User: The target is a nucleoside diphosphate kinase regulator from Burkholderiaceae, or possibly one domain of it: MTATKTNTATLYLTELDVTRLERIASRADSAQLEDMLDSLLARATIVAPEEIPTDVVTMNTRLVCNLPGEQAPRNWTLVYPDAADFDAGRLSVLSPVGQALLGARAGQTVSYRLPDGREQQVSVAGIAFQPEASGQYTL

The starting design is this 71-residue minibinder: MTKKELRLALDQQLRLFSGAYRRIKKRGPGGDNSADLEKIAVALQKMKEIIEESGQSIEDVIEIFEKFFNQ

Structure prediction before any mutation:
Amino acid sequence: MTATKTNTATLYLTELDVTRLERIASRADSAQLEDMLDSLLARATIVAPEEIPTDVVTMNTRLVCNLPGEQAPRNWTLVYPDAADFDAGRLSVLSPVGQALLGARAGQTVSYRLPDGREQQVSVAGIAFQPEASGQYTL
Amino acid sequence: MTKKELRLALDQQLRLFSGAYRRIKKRGPGGDNSADLEKIAVALQKMKEIIEESGQSIEDVIEIFEKFFNQ
């Protein structure tokens, strides 16, 4: 019998990303961002930036994604809202797909809801740049 | 559990507690606060479990709470 490696992957967040997201939520008085944070905090294991696994999508991570039915992968950087530029590949963490990607692991498939109500999946094919893996703990 | 691990775990529950508390305070007593009251109860229960399992001194626990609320 072959052992099956199936885990619900632990949701990791860095303490710095949580702190920054809290500051943004407070400053914007945003119920949407506060609800996102509450959901993440309820599930997450918070670690110091230097302790985050190198395969976790953190803020400012550049990742390669595959969508079902698309041949070409998508290259996205997950960013804070004020740095967002979807045409440039900078995906706001407040977007439905951005919320689904924060804390995801390389190799995972996550789901998010499109504005028209359809659910979409995205697979994290790889991480091209994680700030923490390169020693950039405060980027 | 190390002191750092204890602080991170307690800070997480304190953030959840503080968020629910803030929403209740903003809505006021006339709003529907049942969901946020339940989140407070859950956070308190988890903090109790974290402290009991930590092996750390009461002084270290108090220091963590004091630093969180004095920020």

How does it sit on the target?

Reply: Every structure and outcome here comes from computational prediction, and none is measured experimentally.

The binder mainly uses its first helix. L8 lies against target E15 and V47, and L16 against target L41 and A42. Q12 hydrogen-bonds to the backbone of target L41 and A44 and touches I46. R15 lies along target V18 and L41, hydrogen-bonds to T19 and forms a salt bridge with E22.

Other salt bridges join binder K4 to target E50 and E51, R7 to E15, R22 to E34, R23 to E34 and D38, and K26 to D29. From the second helix, K39 reaches target D38. Binder D11 sits near target E15, which is also negative.

User: What does R7S/Q12N/R23N do?

Reply: Predicted affinity falls sharply, and the mutant cannot be placed reliably on the target. Serine and asparagine lack the charge that R7 offers target E15 and R23 offers E34 and D38. N12 may also be too short for the backbone hydrogen bonds of Q12. Any of these could be responsible, and the starting design remains the reference.

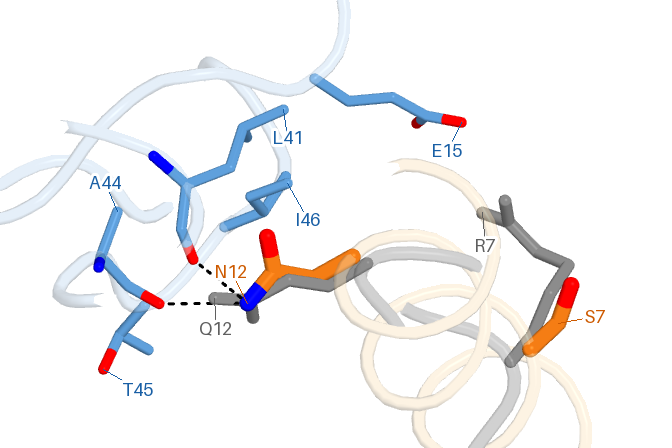
Q12N and R7S near target E15, L41, A44 and I46, with old side chains gray, new ones orange and target residues blue. In every panel, a dashed line is a polar contact in that particular model; only those that persist from model to model count as bonds in the text.

User: How about K4Q/D11F/F65I?

Reply: Predicted affinity rises, making this the new reference. F11 replaces the negative charge beside target E15 with a ring resting against E15, V18 and I46. Q4 gives up the lysine's salt bridges and only grazes target A48, while position 65, in the third helix, makes no lasting contact either way. Elsewhere, binder R22 gains a salt bridge to target E22, and R15 loses touch with T19 and L41. Less repulsion and more nonpolar contact at 11 is a plausible explanation, but the changes are not tested separately.

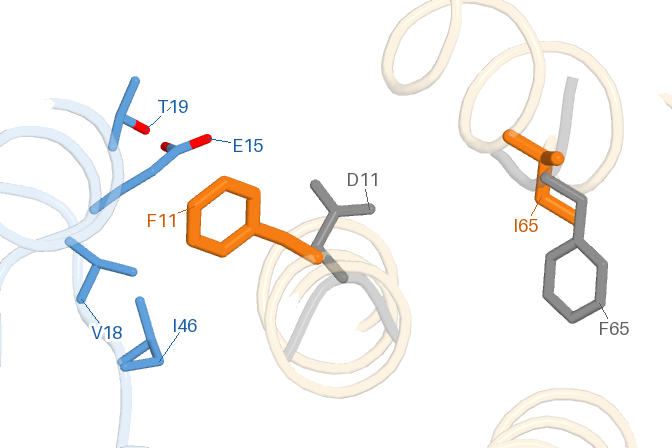
D11F and F65I, with target E15, V18, T19 and I46.

User: And V42T on that background?

Reply: Predicted affinity is essentially unchanged, so the reference keeps valine. Neither side chain engages the target from this spot on the second helix, which may be why adding a hydroxyl matters little.

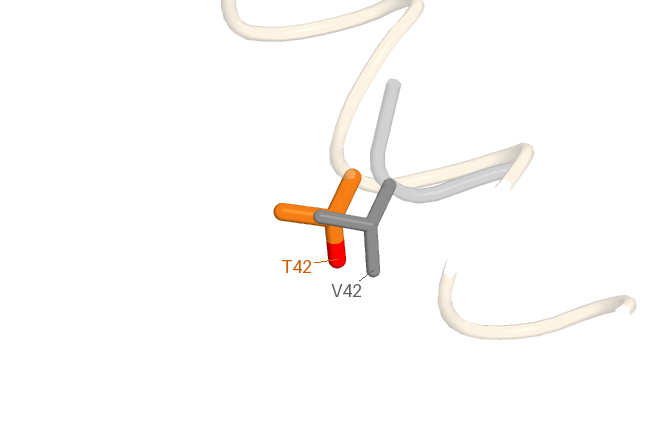
V42T, with no target residue near enough to draw.

User: What happens with L8V/R23Y/K39H?

Reply: It scores far below the reference, with no dependable binding arrangement. Valine has less reach than L8, which touches target E15, I46 and V47. Tyrosine and the mostly neutral histidine cannot replace the salt bridges from R23 and K39 to target D38, or from R23 to E34. Lost packing, lost charge or both could explain it.

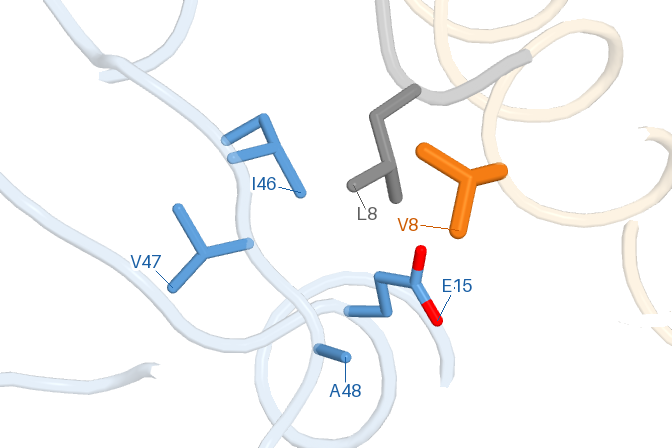
L8V beside target E15, I46, V47 and A48.

User: What about R22M?

Reply: This scores about level with the reference, which stays. The binder's arginine forms a salt bridge with target E22, whereas methionine makes no persistent contact. That bridge apparently adds little in this background.

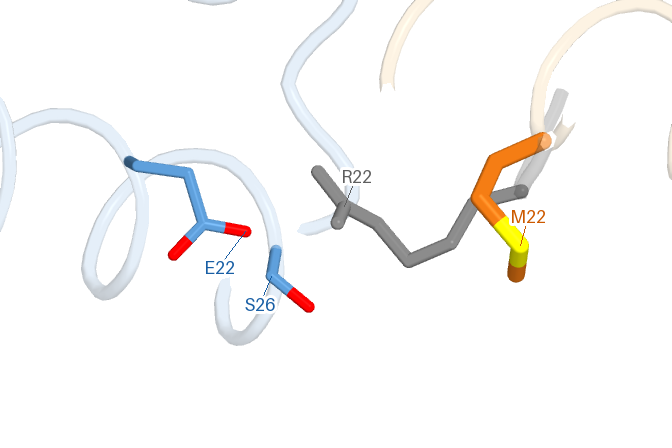
R22M near target E22 and S26.

User: How does R15V fare?

Reply: Predicted affinity is higher, and the mutant becomes the reference. R15 lies against target E22 and pairs with its charge. Valine gives up that salt bridge but touches V18 and L41 as well as E22. Binder F11 also gains contact with target T19, R22 with S26, and K26 with D29. A compact nonpolar residue seems to suit this patch, perhaps letting the helix settle more snugly.

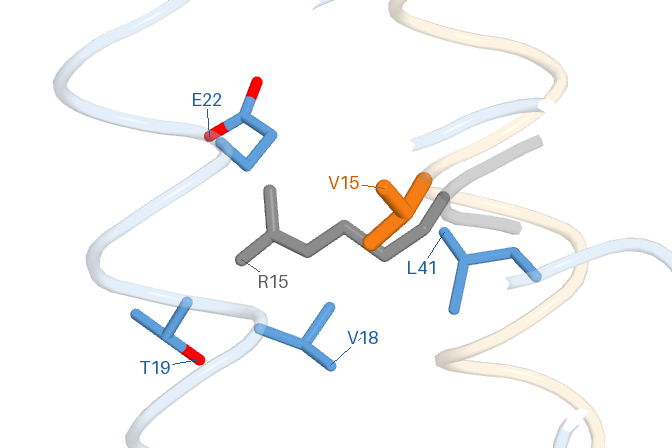
R15V among target V18, T19, E22 and L41.

User: What does K26H do?

Reply: Predicted affinity falls. Binder K26 rests against target D29 and forms a salt bridge with it, while histidine only brushes that loop residue. A long, positive side chain probably serves better here, and lysine stays.

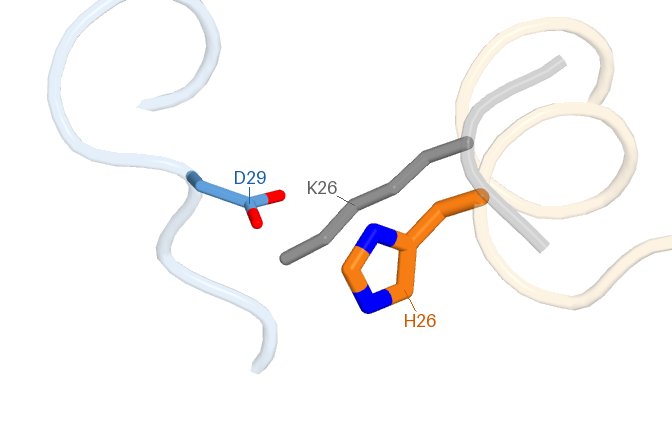
K26H beside target D29.

User: And Q12R/S18D/K26T?

Reply: Predicted affinity is much lower, and the binder's placement becomes uncertain. Arginine may not reproduce the hydrogen bonds from Q12 to the backbone of target L41 and A44. Binder S18 only skims target E22, but aspartate would bring a repelling charge there. Threonine cannot form the salt bridge of K26 with target D29. Their separate effects are unknown.

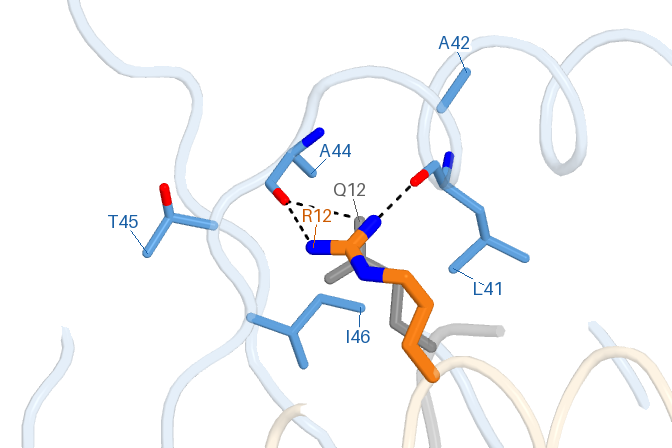
Q12R near target L41, A42, A44 and I46.

User: What about Q12W/S18Y/R22Y?

Reply: This mutant scores far below the reference and has no trustworthy pose. Tryptophan replaces the glutamine amide that bonds to the target backbone, and tyrosine adds bulk at 18, near target E22. Y22 lacks the charge of binder R22, which in this reference bridges to target E22 and E34 and touches S26. Crowding and lost polar contacts are both possible causes.

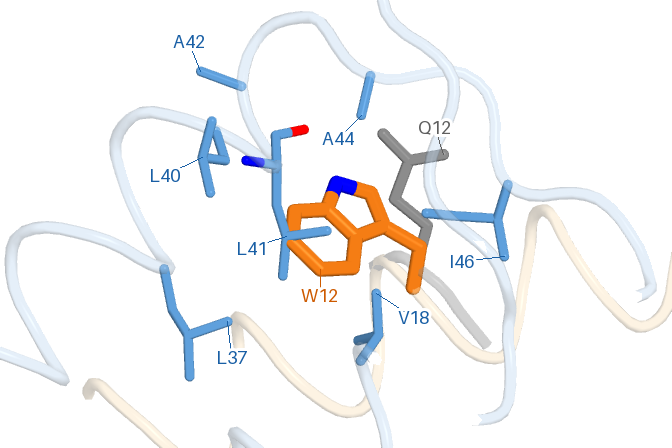
Q12W laid onto the earlier design's pose, near target V18, L41, A44 and I46.

User: How does R22L compare?

Reply: Predicted affinity is lower, so arginine stays. Leucine keeps none of its contacts with target E22, S26 and E34. Binder F11 also loses contact with target T19, V15 with E22, and K26 with D29. The neutral R22M result comes from a reference where arginine reaches only target E22. It may matter more now that it does more, or methionine may simply be better tolerated than leucine.

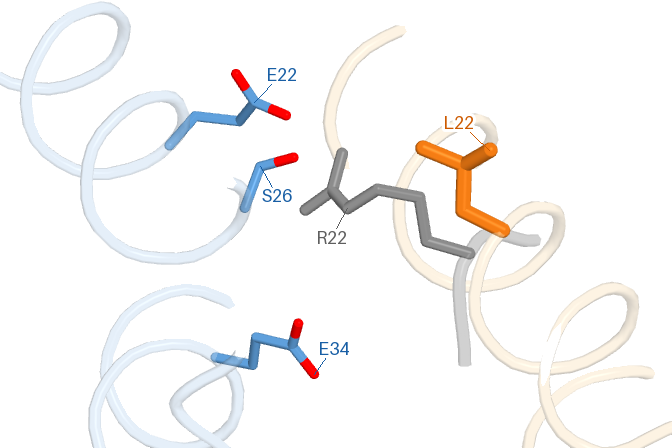
R22L near target E22, S26 and E34.

User: What comes of S18H/K26N/K39H?

Reply: Predicted affinity falls steeply. H18 gains a hydrogen bond to target E22, but N26 makes only glancing contact with D29, and H39 no longer engages D38. The new bond seemingly cannot offset the lost lysine salt bridges, though no single change can be blamed.

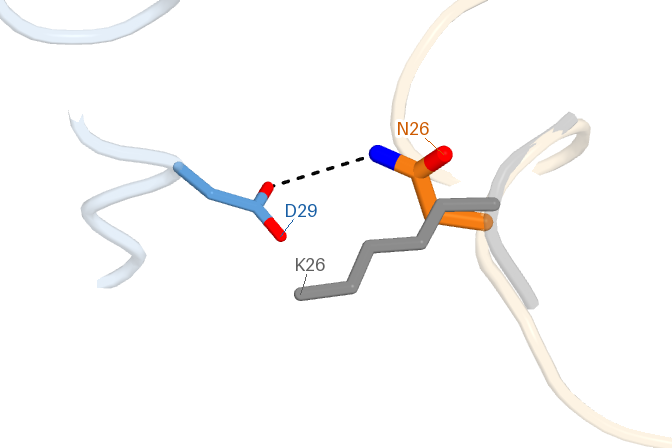
K26N beside target D29.

User: And A9L/V42T/E66K?

Reply: It scores above the reference and replaces it. These positions, one in each helix, have no lasting target contact before or after, so the contacts do not explain the gain. L9 might affect the binder's own packing, and K66 makes the binder more positive toward an acidic site, but both ideas are conjecture. V42T alone makes no clear difference on an earlier reference.

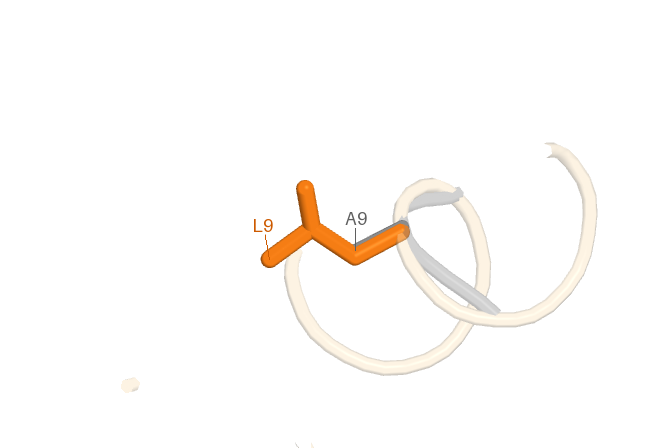
A9L, with no target residue within drawing range.

User: What does Q12Y/S18R/K26R give?

Reply: Predicted affinity is lower. Y12 touches target L41 and I46 and keeps the backbone hydrogen bond to L41, but loses the one to A44. R18 adds a salt bridge to target E22, which binder R22 now also leans against. R26 keeps the bridge to target D29 without the lysine's close packing. Meanwhile binder L8 loses contact with target I46, L16 with D38, and R23 packs less against E34. The larger side chains may disturb how the helix sits, outweighing the added charge pairing.

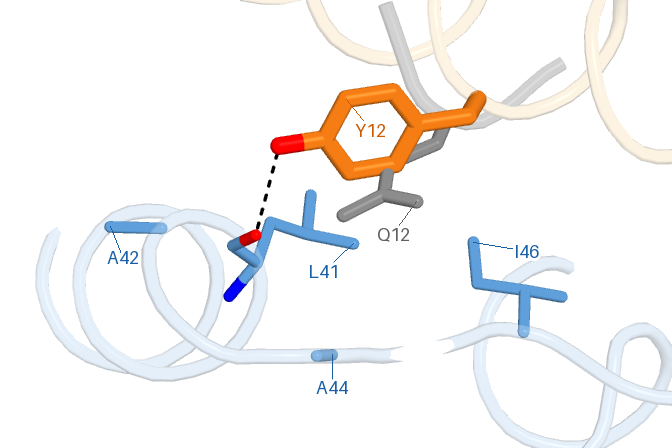
Q12Y near target L41, A42, A44 and I46.

User: How about R22I/K26R/Q71W?

Reply: The mutant scores below the reference. I22 loses the salt bridges to target E22 and E34 and only grazes S26. R26 holds target D29 and also reaches E34, but binder R23 loses its hold on E34, so the arginines may be competing. Position 71, at the binder's tail, stays clear of the target. The result resembles R22L, though it does not isolate position 22.

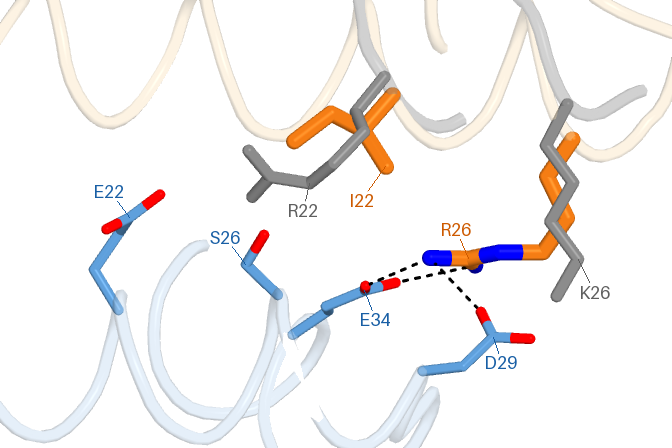
K26R and R22I with target E22, S26, D29 and E34.

User: What about A35K/E38A/V61A?

Reply: Predicted affinity holds about steady, and the reference is retained. These binder positions in the second and third helices make no consistent target contact in either form. The mutant is more positive overall, which suggests that net charge alone is not enough to help.

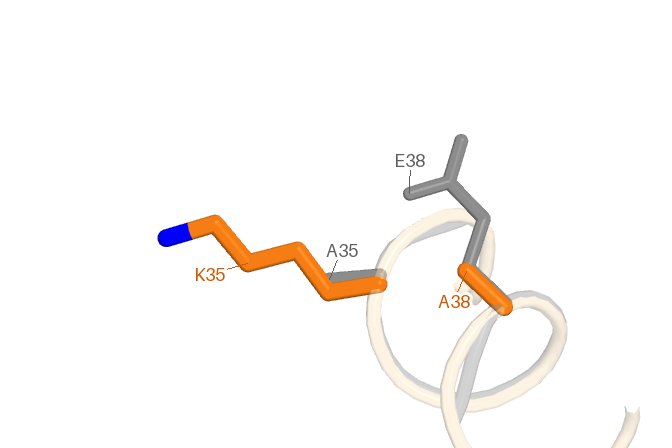
A35K and E38A, with no target residue close enough to show.

User: And R7S/R23H/K26H?

Reply: Predicted affinity is far lower, and no reliable pose emerges. The changes remove the charges that pair binder R7 with target E15, R23 with E34 and D38, and K26 with D29. K26H is unfavorable by itself on an earlier reference, and weakening both ends of the helix probably adds to the damage.

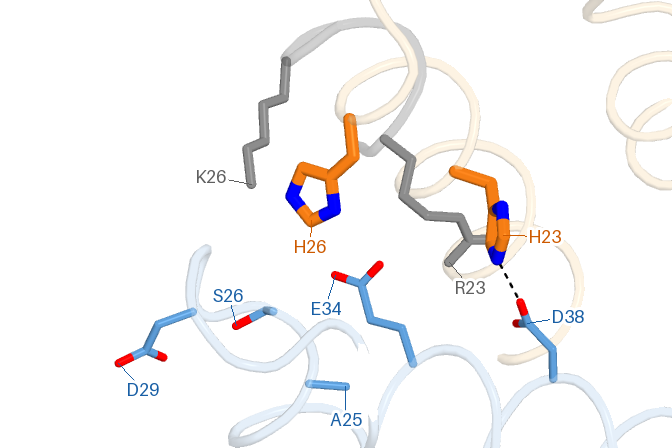
R23H and K26H near target S26, D29, E34 and D38.

User: What does L16Y do?

Reply: It scores about the same as the reference, so leucine stays. Tyrosine rests against target D38 and L41 just as leucine does, and binder K39 gains some packing with D38. There seems to be room for a ring, but no clear benefit.

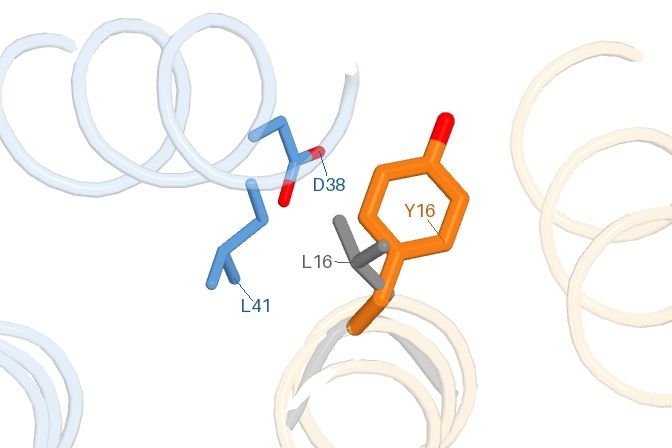
L16Y beside target D38 and L41.

User: Which design is best overall?

Reply: The reference carrying K4Q/A9L/D11F/R15V/V42T/F65I/E66K. Its predicted affinity is far higher than that of the starting design, and its interface is modelled with confidence.

Its sequence is: MTKQELRLLLFQQLVLFSGAYRRIKKRGPGGDNSADLEKIATALQKMKEIIEESGQSIEDVIEIIKKFFNQ

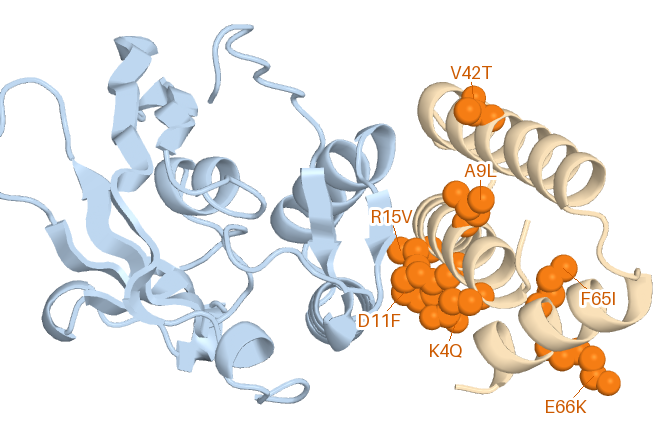
The final complex, with the target pale blue, the binder pale orange and side chains that differ from the start as orange spheres.

User: What does this target want from a binder?

Reply: The predictions favor a helix with a largely nonpolar center and positive side chains at both ends. Binder L8, F11, V15 and L16 cover the patch around target V18, L41, I46 and V47. The clearest evidence is for compact valine over arginine at 15. Phenylalanine looks preferable to aspartate at 11, though it arrives with other changes, and 16 accepts leucine or tyrosine. Glutamine at 12 bonds to the backbone of target L41 and A44. Every mutant replacing it scores lower, but each has other changes too.

Around this center, the predictions favor long, positive side chains: binder R7 for target E15, R22 for E22 and E34, R23 for E34 and D38, K26 for D29, and K39 for D38. Single changes support this at 26 and, depending on background or replacement, at 22. The others rest on combined changes.

The things to avoid are stripping several of these charges at once and, more tentatively, placing acids beside the target's acids or adding bulk at 12 and 18. An extra hydrogen bond or salt bridge is no guarantee of higher predicted affinity when existing contacts are lost along the way.